A loop methionine on bacterial NrdH-redoxin sits at the centre of the site, where several side chains of a nanobody binder gather around it. All the structures and outcomes here are predictions from a computed model, and none has been checked by experiment.

Target sequence: MYMQIKIYSTPMCPYCHMLKDYLKGKGIQFEDINVATDEAAAEEMVKKSGQMGVPVSIIAKDDSTEEVIVGFDKARLNQILGIN

Starting nanobody: DVQLVESGGGLVNPGGSLRLSCAASGRTFSERIMGWFRQAPGKEREFVVAINRRGITLDAVSLEGRFTISRDNAKNTVYLQINSLRPEDTAVYYCASQPWGYGYKTYDPDEWDYWGQGTLVTVSS

Predicted starting complex, target first:
């Protein structure tokens, strides 16, 4: 399955660092989007997630579906990304 | 610590408008997410609207855009403009504050760490 992963984050966010380190440790590539400096990205994050907090993960699959994960939800990340 | 004090509540006629204020004191107001909740008699507190430090807003879809939040960082004040008031909008309105930079569920009152005392809005029936 081919997936594109966007992580909406800020530099000051401890859970954002934990999430990114977890994915890097699993060899999973992602786009890191800094919502502290990108107003359009921050608006997109709020619109798609219904949340104003970070991190938010948007996982786009080949079938045009998107999964939205609020926070560092390891169990859900593992399920969607096939991580054991 | 952050202290929040709401004002501007009162009795209004249906179809009217009201502006609530929330004066904040203490720590860096400009870096926090600010929001409004309300609690009608016999109901749980419910999310109304929030604004982040950059001015991006999120409102409850069920309120049909009648509630507008704004912030004035120079005055450490948050406002709630309520238009087209209905009897079901009768509630105690609470100002609340949430830390920047966490994965918070914005609509969940348990995710907000500072609260005002509330201001009562009564819409006549």
């Amino acid at each position: 399955m081919y997936m594109q992963i966007k992580i909406y984050s800020t530099p000051m966010c401890p859970y954002c660092h934990m999430l990114k380190d977890y994915l890097k440790g699993k060899g999973i590539q992602f786009e890191d989007i800094n919502v502290a400096t990108d107003e359009a990205a921050a608006e997109e994050m709020v619109k798609k997630s219904g949340q104003m907090g970070v991190p938010v993960s948007i996982i786009a699959k080949d079938d045009s579906t998107e999964e939205v994960i609020v926070g560092f939800d390891k169990a859900r990340l593992n399920q969607i990304l096939g991580i054991n | 610590d952050v202290q929040l004090v709401e004002s501007g509540g009162g009795l209004v006629n249906p179809g009217g408008s009201l502006r609530l204020s929330c004066a904040a004191s203490g720590r860096t107001f400009s870096e926090r997410i600010m929001g409004w909740f309300r609690q009608a008699p016999g109901k749980e507190r419910e999310f109304v609207v929030a604004i982040n430090r950059r001015g991006i807003t999120l409102d409850a879809v069920s309120l049909e855009g009648r509630f507008t939040i704004s912030r004035d960082n120079a005055k450490n004040t948050v406002y709630l403009q309520i238009n087209s008031l209905r009897p079901e909008d009768t509630a105690v309105y609470y100002c609340a504050s949430q830390p920047w930079g966490y994965g918070y569920k914005t609509y969940d009152p348990d995710e907000w760490d500072y609260w005002g005392q509330g201001t009562l809005v009564t819409v006549s029936s």

Residues are numbered sequentially along each chain, not by an antibody scheme. The methionine, target M52, touches binder I33 in CDR1 and A50, N52 and L58 in CDR2. CDR2 also reaches the helix carrying target A42, E43 and V46, while CDR3 hydrogen-bonds along the target loop from Q51 to V54. Each candidate is made from the parent sequence, the best design so far, and compared with it.

The first candidate is K105F+Y107I, in CDR3. The backbone of binder K105 hydrogen-bonds to target Q51, while Y107 has no consistent partner. The pair scores below the parent sequence and is dropped. The model cannot place this variant reliably, so there are no contacts to explain the loss.

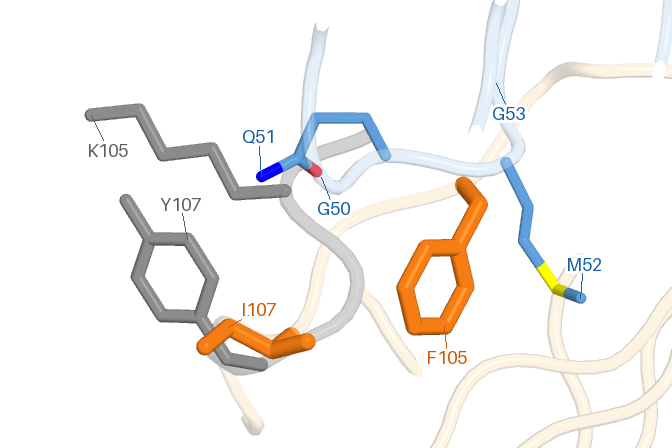
K105F+Y107I is laid onto the earlier design's pose near target G50, Q51, M52 and G53, with old side chains gray, new ones orange and target residues blue. The close-ups each come from a single predicted structure, whose polar contacts are dashed; the description keeps to bonds found in a majority of the models.

I33V+Y102S shrinks two side chains. Binder I33 rests on target M52, and Y102 lies against target Y15 while pairing backbones with V54. This candidate scores below the parent sequence. Its position on the target is uncertain; lost hydrophobic packing is a plausible cause, but neither edit can be singled out.

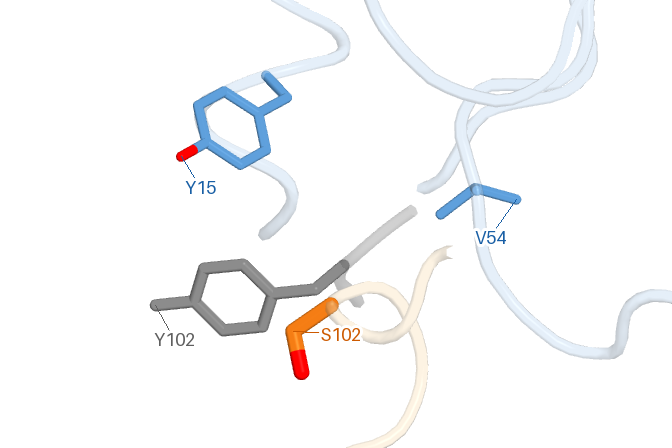
Y102S is shown with target Y15 and V54.

In W100F+G103S, the old tryptophan touches target T10 and the glycine shares a backbone hydrogen bond with target V54. The candidate scores above the parent sequence and replaces it. F100 settles on target V35 and A36, and the S103 backbone bonds to both target G53 and V54. Binder G101 gains a hydrogen bond to target T10, Y102 meets target M12, and R54 trades its bond to target A36 for a salt bridge with E39, though L58 leaves target M52. A smaller ring and a less flexible backbone may together seat CDR3 better.

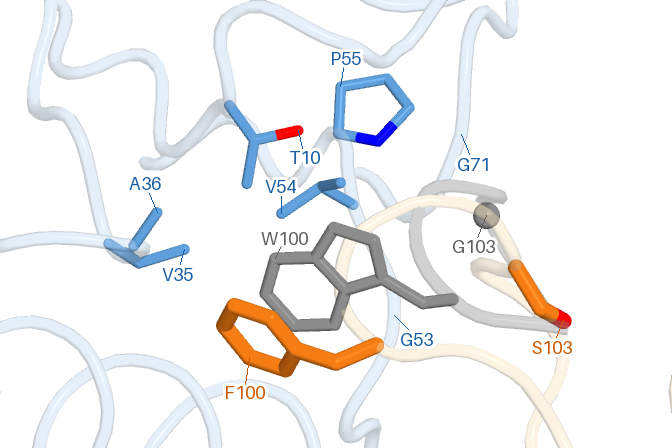
W100F+G103S is shown among target T10, V35, A36, G53 and V54.

Next comes I51L+S103N. Binder I51 only grazes target M52, and S103 holds the backbone bonds just described. The result scores below the parent sequence. L51 and N103 keep the same contacts and L58 returns to target M52, so the interface offers no clear explanation.

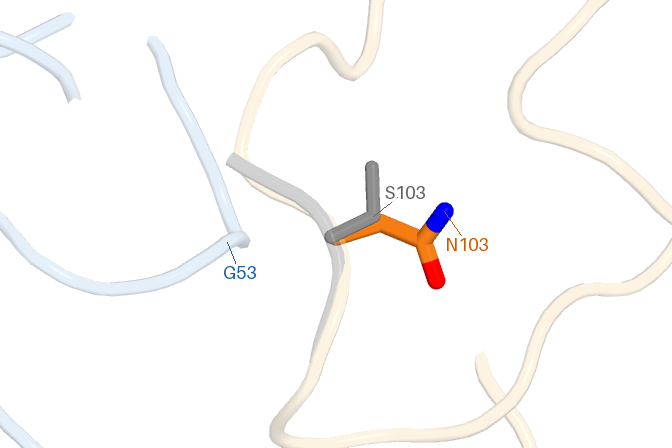
S103N appears beside target G53.

Y102W+Y107N replaces a tyrosine lying on target M12 and another that brushes target G50 and Q51. It scores below the parent sequence. W102 gives up the methionine for a faint touch on target V54, and N107 just reaches target Q51. The larger ring may fit poorly, although its effect is not separated from that of N107.

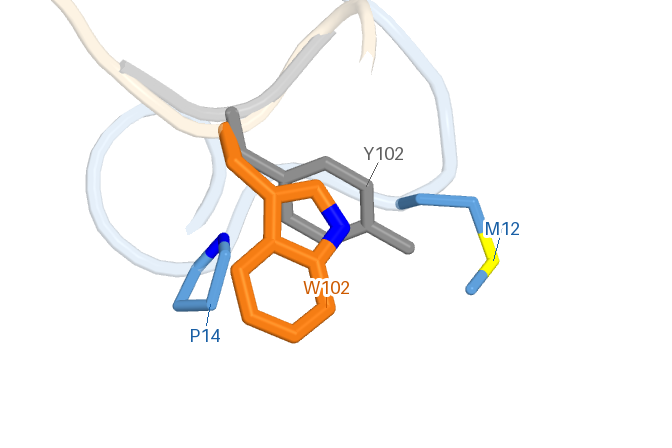
Y102W is drawn with target M12 and P14.

R53Y+Y107H edits the same lightly engaged Y107 along with binder R53, which hydrogen-bonds to the backbone of target A36. Together they score below the parent sequence. No dependable arrangement of the complex emerges, so losing the arginine's bond or charge is only a possible reason.

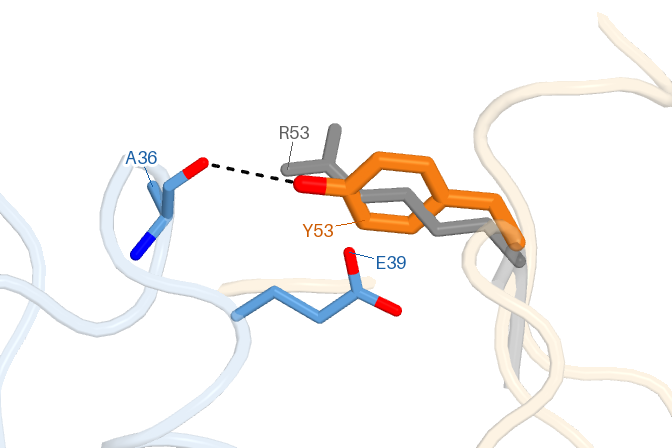
R53Y is shown near target A36 and E39.

E31T removes a negative charge from a CDR1 position with no lasting target contact. It scores about level with the parent sequence and is not kept. T31 is equally disengaged, which fits the outcome, though binder L58 again picks up target M52.

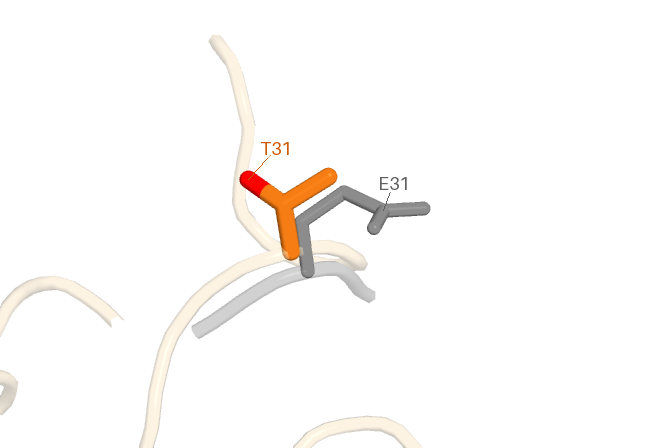
E31T is shown with no target residue close enough to draw.

R54K+S103H changes the arginine salt-bridged to target E39 and the serine paired with target G53 and V54. The candidate scores about the same as the parent sequence, which stays. K54 touches target E39 without the bridge, while H103 keeps the backbone bond to target V54 and leans on Y15. Gains and losses may cancel.

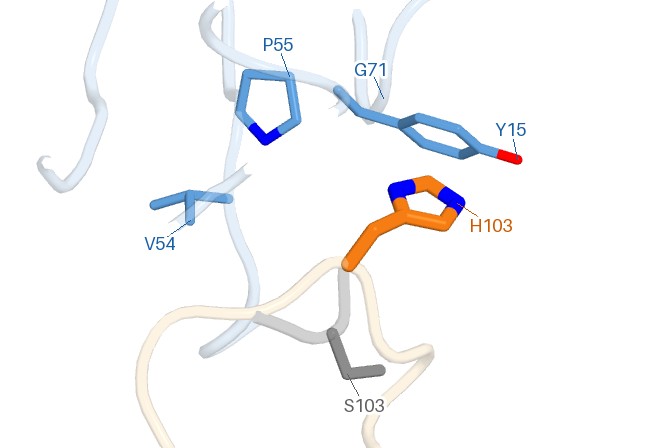
S103H is shown among target Y15, V54, P55 and G71.

K105R swaps one positive side chain for another at a position that now only skims target Q51. It scores roughly even with the parent sequence and is set aside. R105 makes the same marginal contact, so the target probably sees little difference.

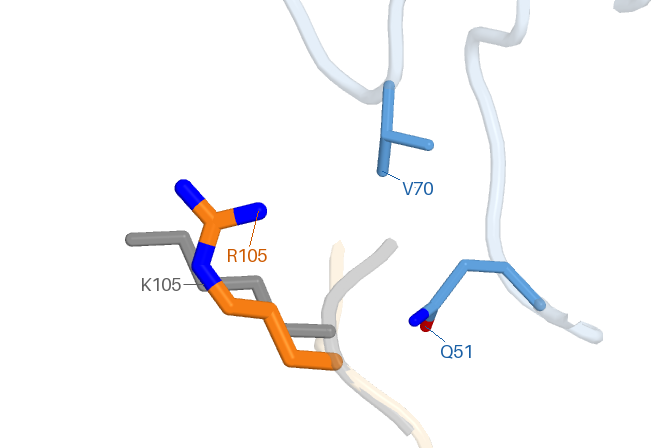
K105R appears with target Q51 and V70.

N52Y puts an aromatic ring in place of the small polar binder residue that sits against target M52. It scores far above the parent sequence and is carried forward. Y52 still contacts the methionine, binder L58 gains target Q51 and M52, and Y107 hydrogen-bonds to the backbone of target G50. Meanwhile R54 lets go of target E39, and F100 of target A36. Aromatic rings pair well with methionine's polarizable sulfur, and a fuller enclosure of that side chain is the likely gain.

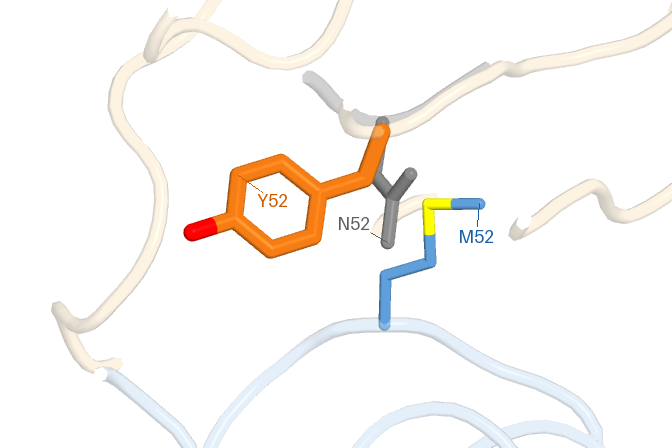
Binder N52Y is shown with target M52.

Y102L exchanges the ring resting on target M12 for a branched aliphatic group. This one scores below the parent sequence. L102 still touches target M12, so the contacts leave the loss unexplained. With the serine and tryptophan candidates, it suggests that tyrosine's particular size and shape suit the position.

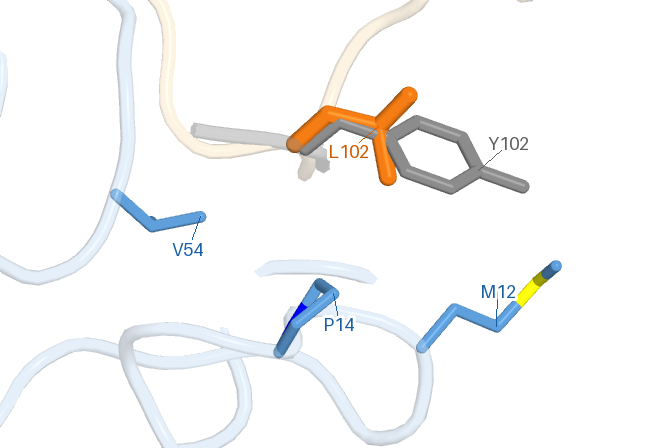
Y102L is drawn with target M12, P14 and V54.

R53K alters an arginine that by now both hydrogen-bonds to the backbone of target A36 and forms a salt bridge with target E39. The candidate scores above the parent sequence and takes its place. K53 lies against target E39 with neither bond, and binder T106 loses its hydrogen bond to the backbone of target M52. These losses do not account for an improvement. Perhaps lysine keeps a positive charge near the acidic helix while being easier to accommodate.

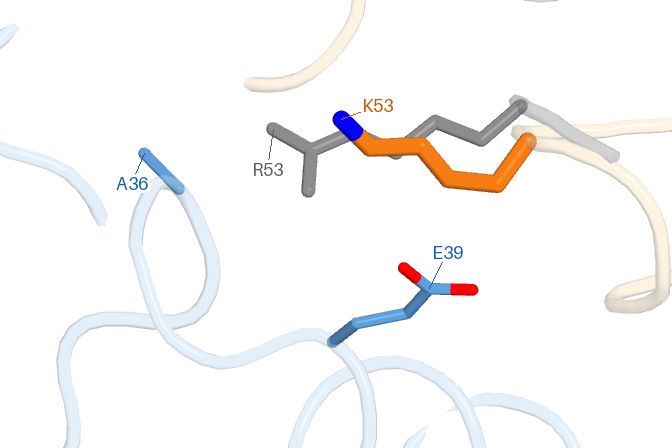
R53K is shown beside target A36 and E39.

Q98M, early in CDR3, replaces a glutamine that has no regular contact with the target. It scores below the parent sequence. M98 also stays clear of the target, and the only new contact is binder Y104 on target G53. Any cost may lie in the shape of the loop itself.

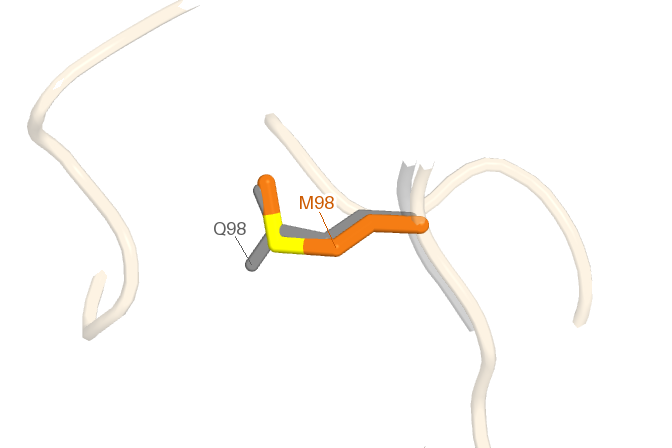
Q98M is shown with no target residue within drawing range.

L58T puts a shorter, polar side chain where leucine covers target G50, Q51 and M52. It scores about level, leaving the parent sequence unchanged. T58 retains target Q51 and M52, while binder I56 slips off target A42. Leucine's full bulk appears dispensable here.

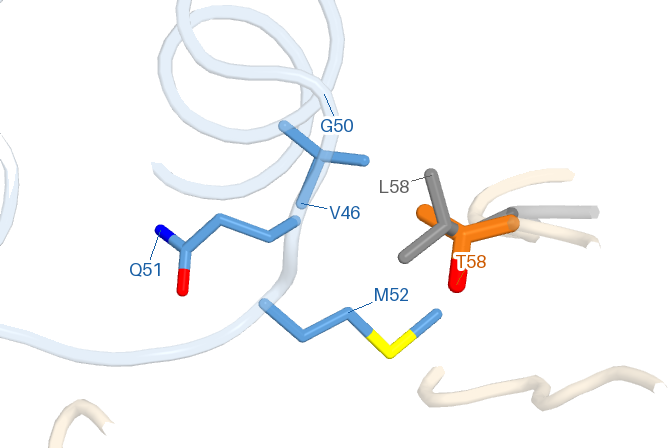
L58T is shown with target V46, G50, Q51 and M52.

L58T+Y107K combines that leucine edit with one at binder Y107, which hydrogen-bonds to the backbone of target G50 and presses on Q51. The pair scores above the parent sequence, and both edits are kept. T58 now bonds to the target G50 backbone and touches M52, K107 makes only glancing contact, and binder T106 gains target G53. Since L58T alone changes little, Y107K seems to make the difference in this background, possibly by leaving that backbone free for the threonine. Lysine alone is untested.

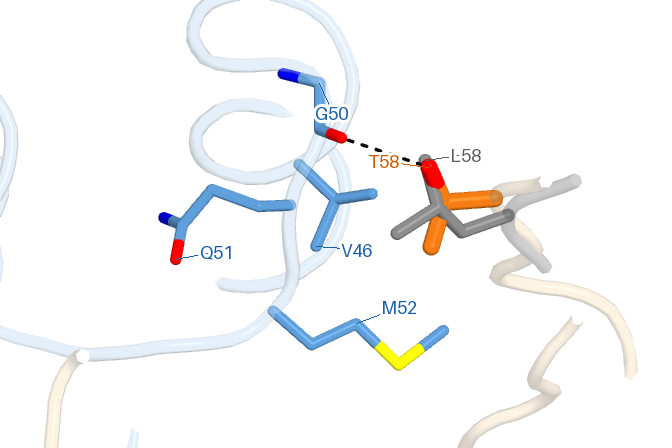
The L58T edit of this pair is drawn with target V46, G50, Q51 and M52.

Y52F+I56R removes the hydroxyl from the ring on target M52 and puts a charge where isoleucine lies along target A42, E43 and V46. The candidate scores far below the parent sequence. Yet new contacts abound: F52 spreads onto those helix residues, R56 forms a salt bridge with target E43 and touches V46 and K47, and K53 bridges to target E39. Binder T58, however, loses its bond to target G50, and T106 leaves target G53. CDR2 may have shifted into a poorer fit that extra salt bridges cannot repay, and either edit could be responsible.

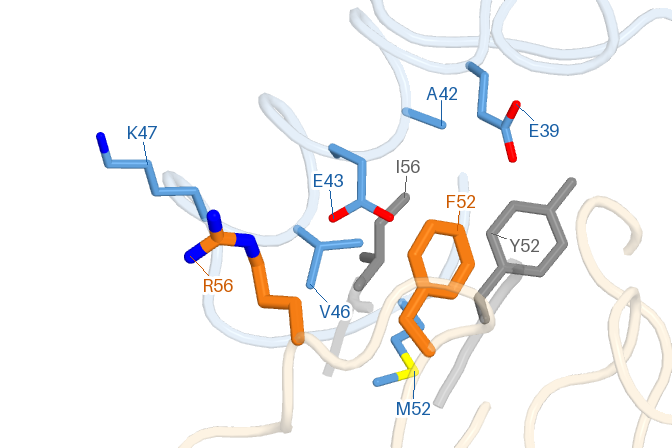
Y52F+I56R is shown with target E39, A42, E43, V46, K47 and M52.

The best design overall is N52Y+R53K+L58T+W100F+G103S+Y107K. It scores far above the starting nanobody, and its interface is predicted with confidence.

Final sequence: DVQLVESGGGLVNPGGSLRLSCAASGRTFSERIMGWFRQAPGKEREFVVAIYKRGITTDAVSLEGRFTISRDNAKNTVYLQINSLRPEDTAVYYCASQPFGYSYKTKDPDEWDYWGQGTLVTVSS

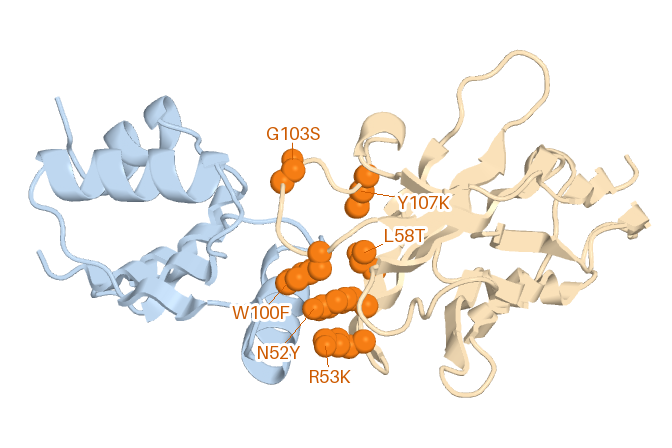
The whole final complex is shown with the target pale blue, the binder pale orange and side chains that differ from the start as orange spheres.

The predictions favor, above all, a close enclosure of target M52, with tyrosine at binder position 52 supported by I33, A50 and T58. That threonine also bonds to the target G50 backbone and is favored in company with K107. Along the target helix, the preferred design has hydrophobic I56 on target A42, E43 and V46, and lysine at binder position 53 beside target E39.

In CDR3, the predictions favor backbone pairing of S103 and Y104 with target V54, surrounded by aromatic side chains: F100 on target V35 and M45, Y102 on target M12, and Y104 on target Y15, V70 and G71. The gain from F100 and S103 is seen only as a pair. The predictions disfavor Q98M, the Y52F+I56R combination and every candidate that replaces Y102, and they give no reason to pursue salt bridges at the expense of the fit around the methionine loop.